The starting design is a nanobody (VHH) modelled against an XRE family transcriptional regulator, with all three CDR loops laid over a patch of target helices and the loop between them.

Target sequence: MVKATSITNSIRGLRFEHGEMTQADLARQVGVTRQTIIAIEQGRYSPSLEVAFQIARVFNRPLDEVFQYPAGPTPPASPAPPTPGGRS

Starting nanobody: QVQLVESGGGSVQAGGSLRLSCAASGYTFDISTMAWFRQAPGKGDERVAVIDTGGGLTNYADSVKGRFTISQDNAKNTVYLQMNSLKPEDTALYYCASRSDSSYSPTDYNWGQGTQVTVSS

Computed backbone of the complex, before any changes:
Amino acid sequence: MVKATSITNSIRGLRFEHGEMTQADLARQVGVTRQTIIAIEQGRYSPSLEVAFQIARVFNRPLDEVFQYPAGPTPPASPAPPTPGGRS
Amino acid sequence: QVQLVESGGGSVQAGGSLRLSCAASGYTFDISTMAWFRQAPGKGDERVAVIDTGGGLTNYADSVKGRFTISQDNAKNTVYLQMNSLKPEDTALYYCASRSDSSYSPTDYNWGQGTQVTVSS
């Protein structure tokens, strides 16, 4: 299983709209490190659901305006992994 | 540490155009935004334009909207201010500023020394 995330985000643009907030300032408001915000913005790290809602609350935006996931089935029509509930 | 060097100032008649440049050097990869400020005689500082260097979004003071355009080069180390339809009230010292993504303060700018723009009627 690939660990890369398909989640994208609008965080940099939203920070700009919200007083040109820096990564350090957003990290402080959410209670995470700046390195965590960098990783989220770059798509190298998928935040927990709670952290994602905390970020959305900072911008006063619905979650789906901050984070996006591709609609519908993936275009490569490969079979899904065989086991629901993940690898064991 | 970021160093900012402005150029392109000078004298021009009303209705004319000038293009300012701001070259950033040093530790530039951490820059969040770059902006142009001006200080006219007898007035406080005014931020006329700002650019999000990573995302390209821009914003302008109402006094310059439609006349001034902020932009950047592909390397994102140089920021420009295109000033069209210049008016005598645009006469000011124009200076470049940058803010780091590691800063917590909205006023923690690194400043250039400025370039004079004089618009005569």

The structures and binding outcomes here are all predictions, with no affinity measurements behind them. Residues are numbered sequentially along each chain, not by an antibody scheme.

The nanobody's T33, V50, D52, L57 and N59 gather around the target's F16. Its acidic residues face target arginines: D30 pairs with R34, D52 with R12, and D101 with both R12 and R15. The charges are reversed at the target's E20, which forms salt bridges with the nanobody's R47 and R99. CDR3 also runs along target residues T22 to A24.

## Step 1: G54→I

The mutation G54→I in CDR2 is expected to hurt binding. The glycine only grazes the target's R12, and with isoleucine the nanobody can no longer be placed reliably on the target. Little direct contact is at stake, so the likelier cause is that a branched side chain crowds the loop or restricts its backbone.

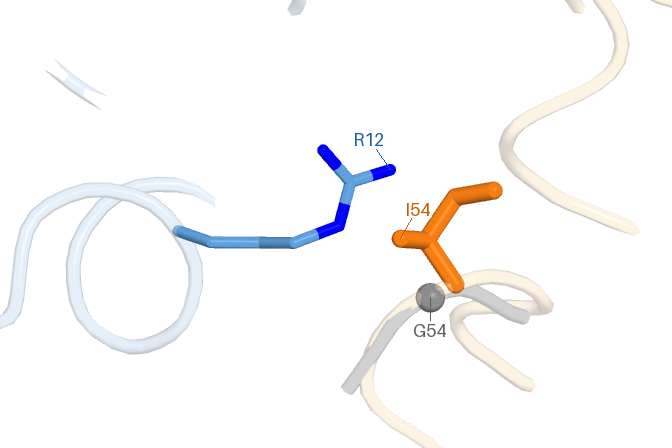
G54→I beside the target's R12, with the old residue in gray, the new side chain in orange and target residues in blue. Only one of the repeated predictions is pictured each time, with dashes for its possible hydrogen bonds; the discussion ignores those that don't recur across predictions.

## Step 2: D101→H

With D101→H in CDR3, predicted affinity decreases sharply. The aspartate bridges the target's R12 and R15, rests against Q23, and hydrogen-bonds through its backbone to Q23, A24 and R34. The variant has no dependable binding geometry. Histidine is bulkier and lacks the negative charge, which probably makes it a poor partner for the arginines.

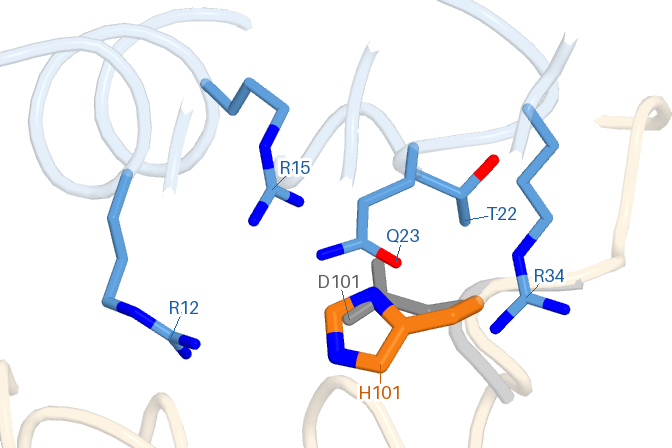
D101→H among the target's R12, R15, T22, Q23 and R34.

## Step 3: S102→T

S102→T in CDR3 leaves predicted binding about the same. Serine brushes the target's A24 and R34, while threonine, with its extra methyl group, settles against R34. Next door, the nanobody's D101 loses its backbone-to-backbone hydrogen bond with Q23 and its backbone bond to R34. Gain and loss may cancel, and serine stays.

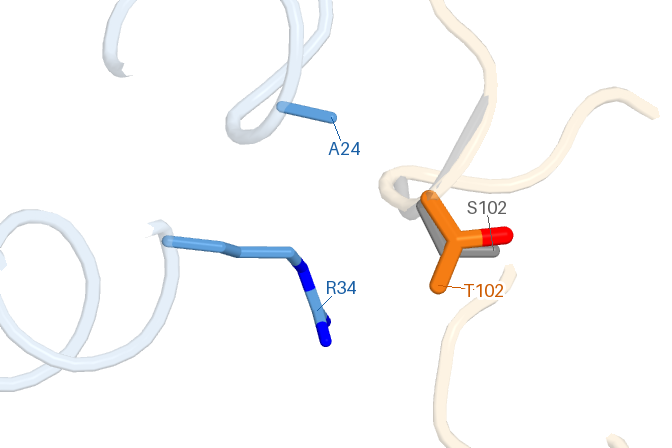
S102→T with the target's A24 and R34.

## Step 4: T33→Y/S102→L

The double mutant T33→Y/S102→L is a poorer predicted binder than the starting design. Beforehand, T33 in CDR1 lies against the target's F16, and S102 is in marginal contact with A24 and R34. Afterwards, no trustworthy arrangement of the complex emerges. Both side chains grow, so crowding is plausible, but neither mutation can be singled out.

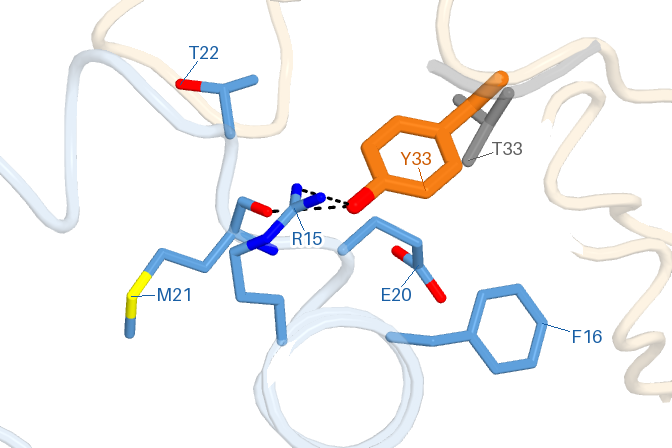
The nanobody's T33→Y near the target's R15, F16, E20, M21 and T22.

## Step 5: L57→V

L57→V in CDR2 is predicted to weaken binding greatly. Leucine belongs to the cluster around the target's F16, and the valine variant finds no clear seat on the target. Although both residues are hydrophobic, valine is shorter and branches next to the backbone. It may fall short of the ring or sit awkwardly in the loop.

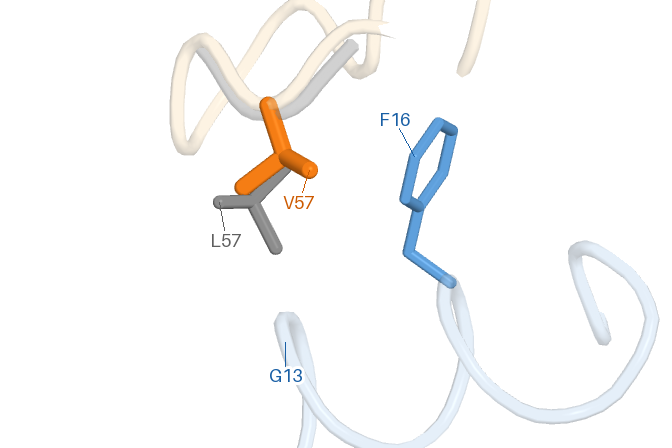
L57→V next to the target's G13 and F16.

## Step 6: D30→S/L57→G

Predicted affinity decreases with D30→S/L57→G. The pair removes both the CDR1 charge that meets the target's R34 and the CDR2 side chain that touches F16, and the placement of the nanobody becomes uncertain. Either loss could be responsible. The contacts do not explain why the penalty is smaller than for L57→V alone.

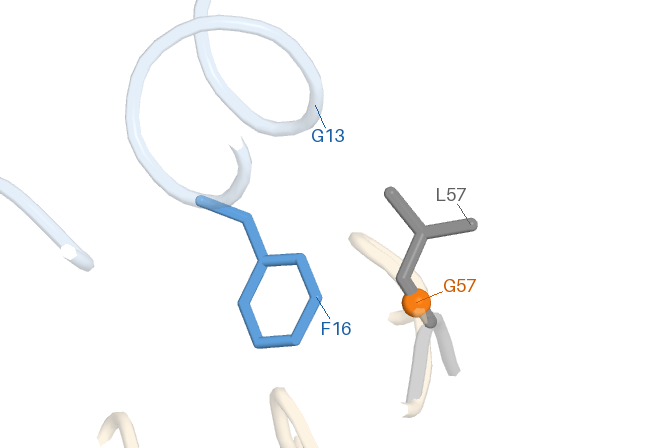
L57→G, one mutation of the pair, with the target's G13 and F16.

## Step 7: D30→T

On its own, D30→T gives a much poorer predicted binder. Threonine can form hydrogen bonds but cannot replace the aspartate's salt bridge to the target's R34, and no convincing complex is obtained. Both variants with a neutral residue here do worse, which suggests that the charge matters. Threonine's branching may add a cost that serine avoids.

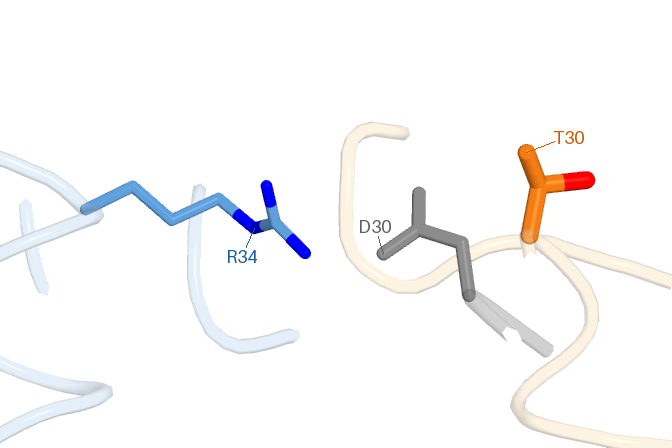
D30→T opposite the target's R34.

## Step 8: L57→R/Y104→I

L57→R/Y104→I is predicted to strengthen binding, and this variant replaces the starting design as the best design so far. R57 keeps the contact with the target's F16 and also reaches G13. Arginine has a long hydrocarbon stem, so it can plausibly supply packing that valine and glycine cannot. In CDR3, I104 retains the tyrosine's contact with the target's A24 but gives up R28. Since the mutations arrive together, the gain belongs to the pair, and both are carried forward.

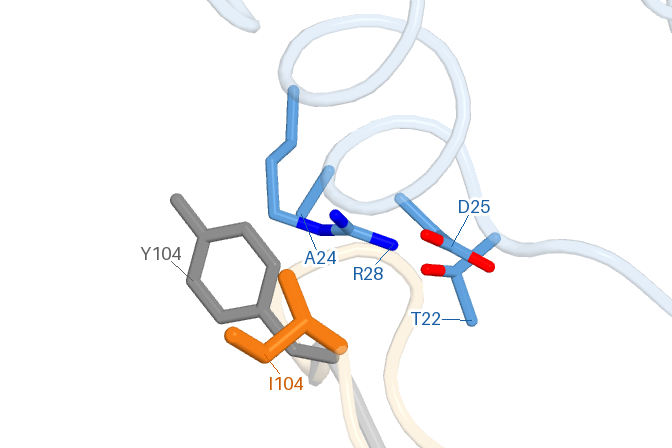
Y104→I alongside the target's T22, A24, D25 and R28.

## Step 9: S32→D

Adding S32→D in CDR1 is expected to hurt binding severely. Serine takes part in a backbone hydrogen bond with the target's R12, whereas the aspartate variant cannot be positioned with confidence. An acid might seem suited to this spot, but R12 already pairs with the nanobody's D52 and D101. Another carboxylate may repel those residues or be buried without a partner.

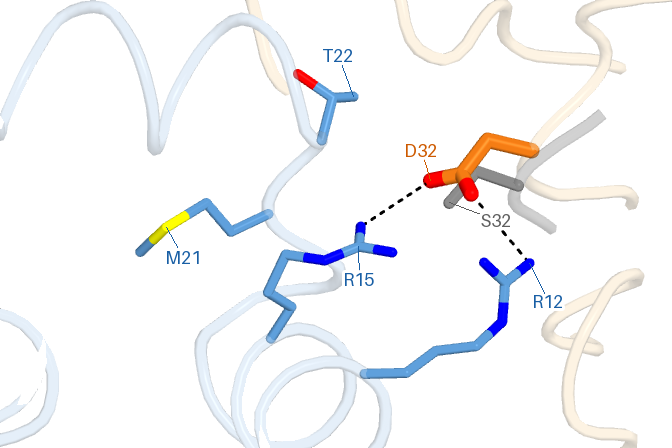
S32→D with the target's R12, R15, M21 and T22.

## Step 10: G55→P

G55→P in CDR2 lowers predicted affinity. Proline presses against the target's R12, which glycine hardly reaches, and the nanobody's T33 gains a contact with E20. However, D101 in CDR3 loses its salt bridge to R12 and its backbone hydrogen bond to R34. The added packing apparently does not repay the disturbed polar network, and glycine is kept.

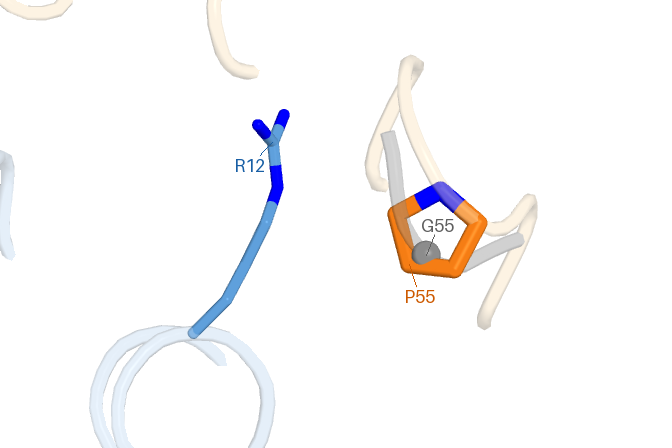
G55→P beside the target's R12.

## Step 11: T33→I

The mutation T33→I is expected neither to help nor to hurt. Isoleucine preserves the contact with the target's F16 and extends to E20. The position seems to tolerate a somewhat larger branched residue, though hydrocarbon placed against a charged side chain may offer little reward. The mutation is not retained.

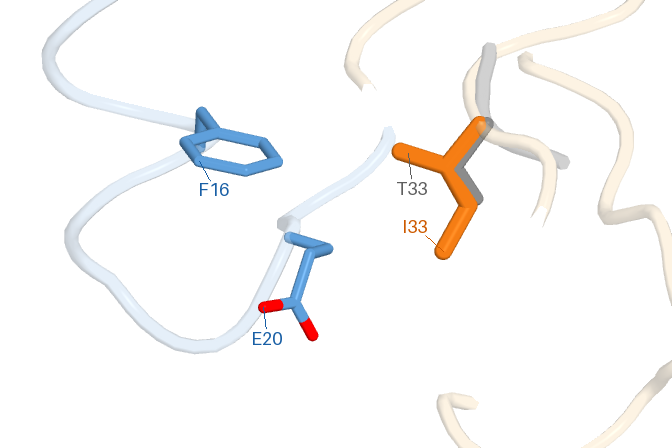
The nanobody's T33→I with the target's F16 and E20.

## Step 12: N59→F

N59→F in CDR2 makes a poorer predicted binder than the best design so far. Phenylalanine lies against the target's F16, as asparagine does. Elsewhere, the nanobody's T33 gains packing and a hydrogen bond with E20, and its R99 gains a hydrogen bond to the backbone of the target's G19. These contacts do not account for the decline, a reminder that more contacts need not mean a better design.

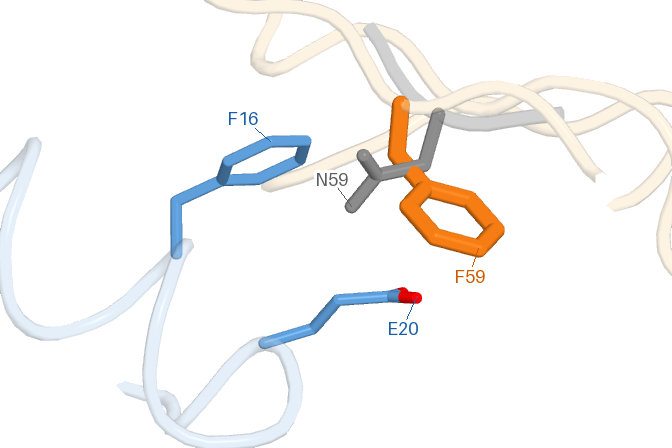
N59→F near the target's F16 and E20.

## Step 13: R99→G/S103→F

A large decrease in predicted affinity follows R99→G/S103→F in CDR3. In the best design so far, R99 hydrogen-bonds to the backbone of the target's E20, and S103 makes a backbone hydrogen bond with T22. The variant has no well-defined position on the target. Glycine removes the arginine's side chain and may loosen the loop, while phenylalanine may be too large for the serine's place. Their effects cannot be separated.

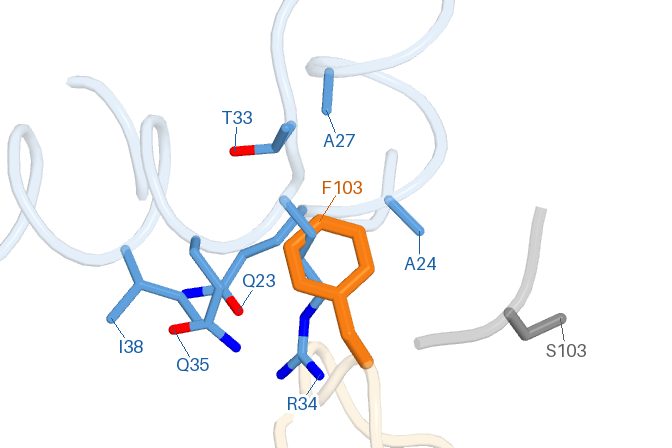
S103→F, with the variant laid onto the earlier design's pose, among the target's Q23, A24, A27, T33, R34, Q35 and I38.

## Step 14: D101→A

D101→A is predicted to weaken binding drastically. Alanine could in principle keep the backbone hydrogen bonds to the target's Q23 and A24, but it cannot form salt bridges with R12 and R15, and no reliable complex results. A small neutral residue thus fails as the larger histidine does, pointing to the missing carboxylate more than to size.

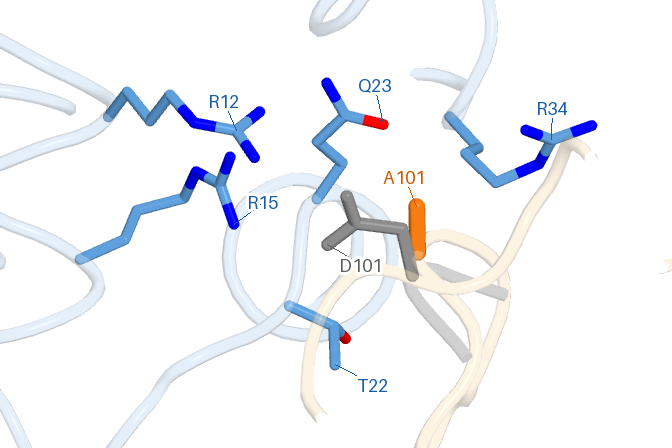
D101→A facing the target's R12, R15, T22, Q23 and R34.

## Step 15: D101→E

With D101→E, predicted affinity increases, and the variant becomes the best design so far. Glutamate keeps the salt bridges to the target's R12 and R15, the hydrogen bonds to the backbone of Q23 and A24, and the packing against Q23. Only the backbone hydrogen bond to R34 disappears. No new contact explains the gain, although the extra methylene may let the carboxylate meet the arginines with less strain.

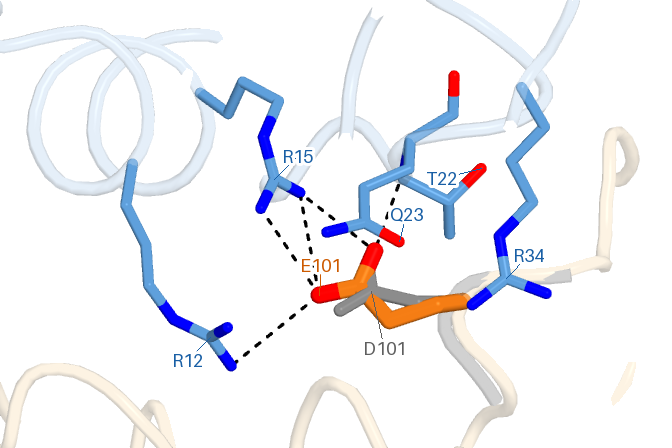
D101→E amid the target's R12, R15, T22, Q23 and R34.

## Step 16: F29→S/E101→V

F29→S/E101→V is expected to hurt binding badly. Valine removes the charge that engages the target's R12 and R15, and the way the nanobody sits is left unresolved. F29 in CDR1 has no consistent contact with the target, but it may support its own loop. The histidine and alanine results make position 101 the likelier cause, without ruling out a contribution from F29→S.

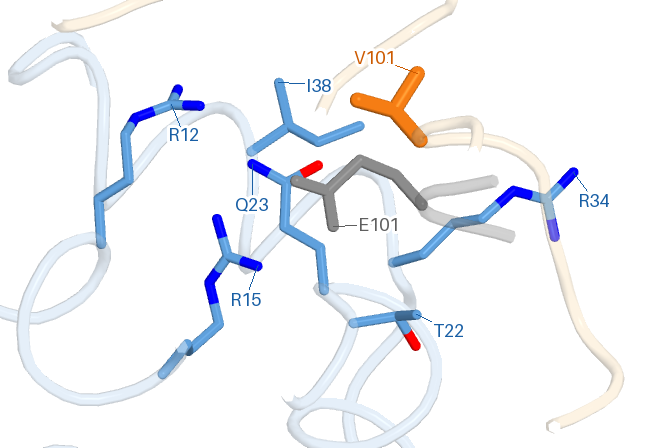
E101→V with the target's R12, R15, T22, Q23, R34 and I38.

## The final design and what the target favors

The best design overall comes from step 15 and carries L57→R/D101→E/Y104→I. It is a far better predicted binder than the starting design, though its interface is modelled with only moderate confidence.

Final nanobody: QVQLVESGGGSVQAGGSLRLSCAASGYTFDISTMAWFRQAPGKGDERVAVIDTGGGRTNYADSVKGRFTISQDNAKNTVYLQMNSLKPEDTALYYCASRSESSISPTDYNWGQGTQVTVSS

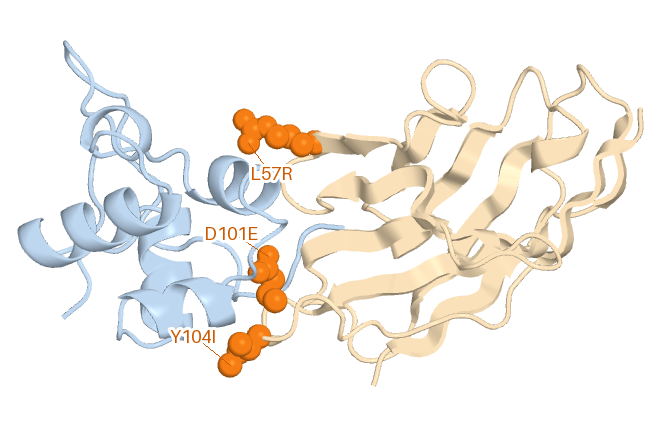
The whole final complex, with the target in pale blue, the nanobody in pale orange and the side chains that differ from the start as orange spheres.

Above all, the predictions favor acidic residues placed accurately against the target's arginines. Nanobody position 101 needs a carboxylate for R12 and R15, preferably glutamate, with its backbone lying along the target's Q23 and A24. Aspartate is favored at position 30, opposite R34. The nanobody's D52 and R47 keep their salt bridges to R12 and E20, although neither is tested by mutation.

Around the target's F16, the predictions favor a long side chain at nanobody position 57: leucine serves, and arginine together with isoleucine at 104 does better. Threonine or isoleucine fits at 33, and asparagine is preferred to phenylalanine at 59. R99 and S103, which hydrogen-bond to the target's loop, are best retained, though they are tested only as a pair.

The changes to avoid in the nanobody, by these predictions, are neutral residues at 30 or 101, short ones at 57, an extra acid at 32, and bulk or rigidity in place of the glycines at 54 and 55. Extra packing alone brings no dependable predicted gain, especially when it disturbs an existing salt bridge.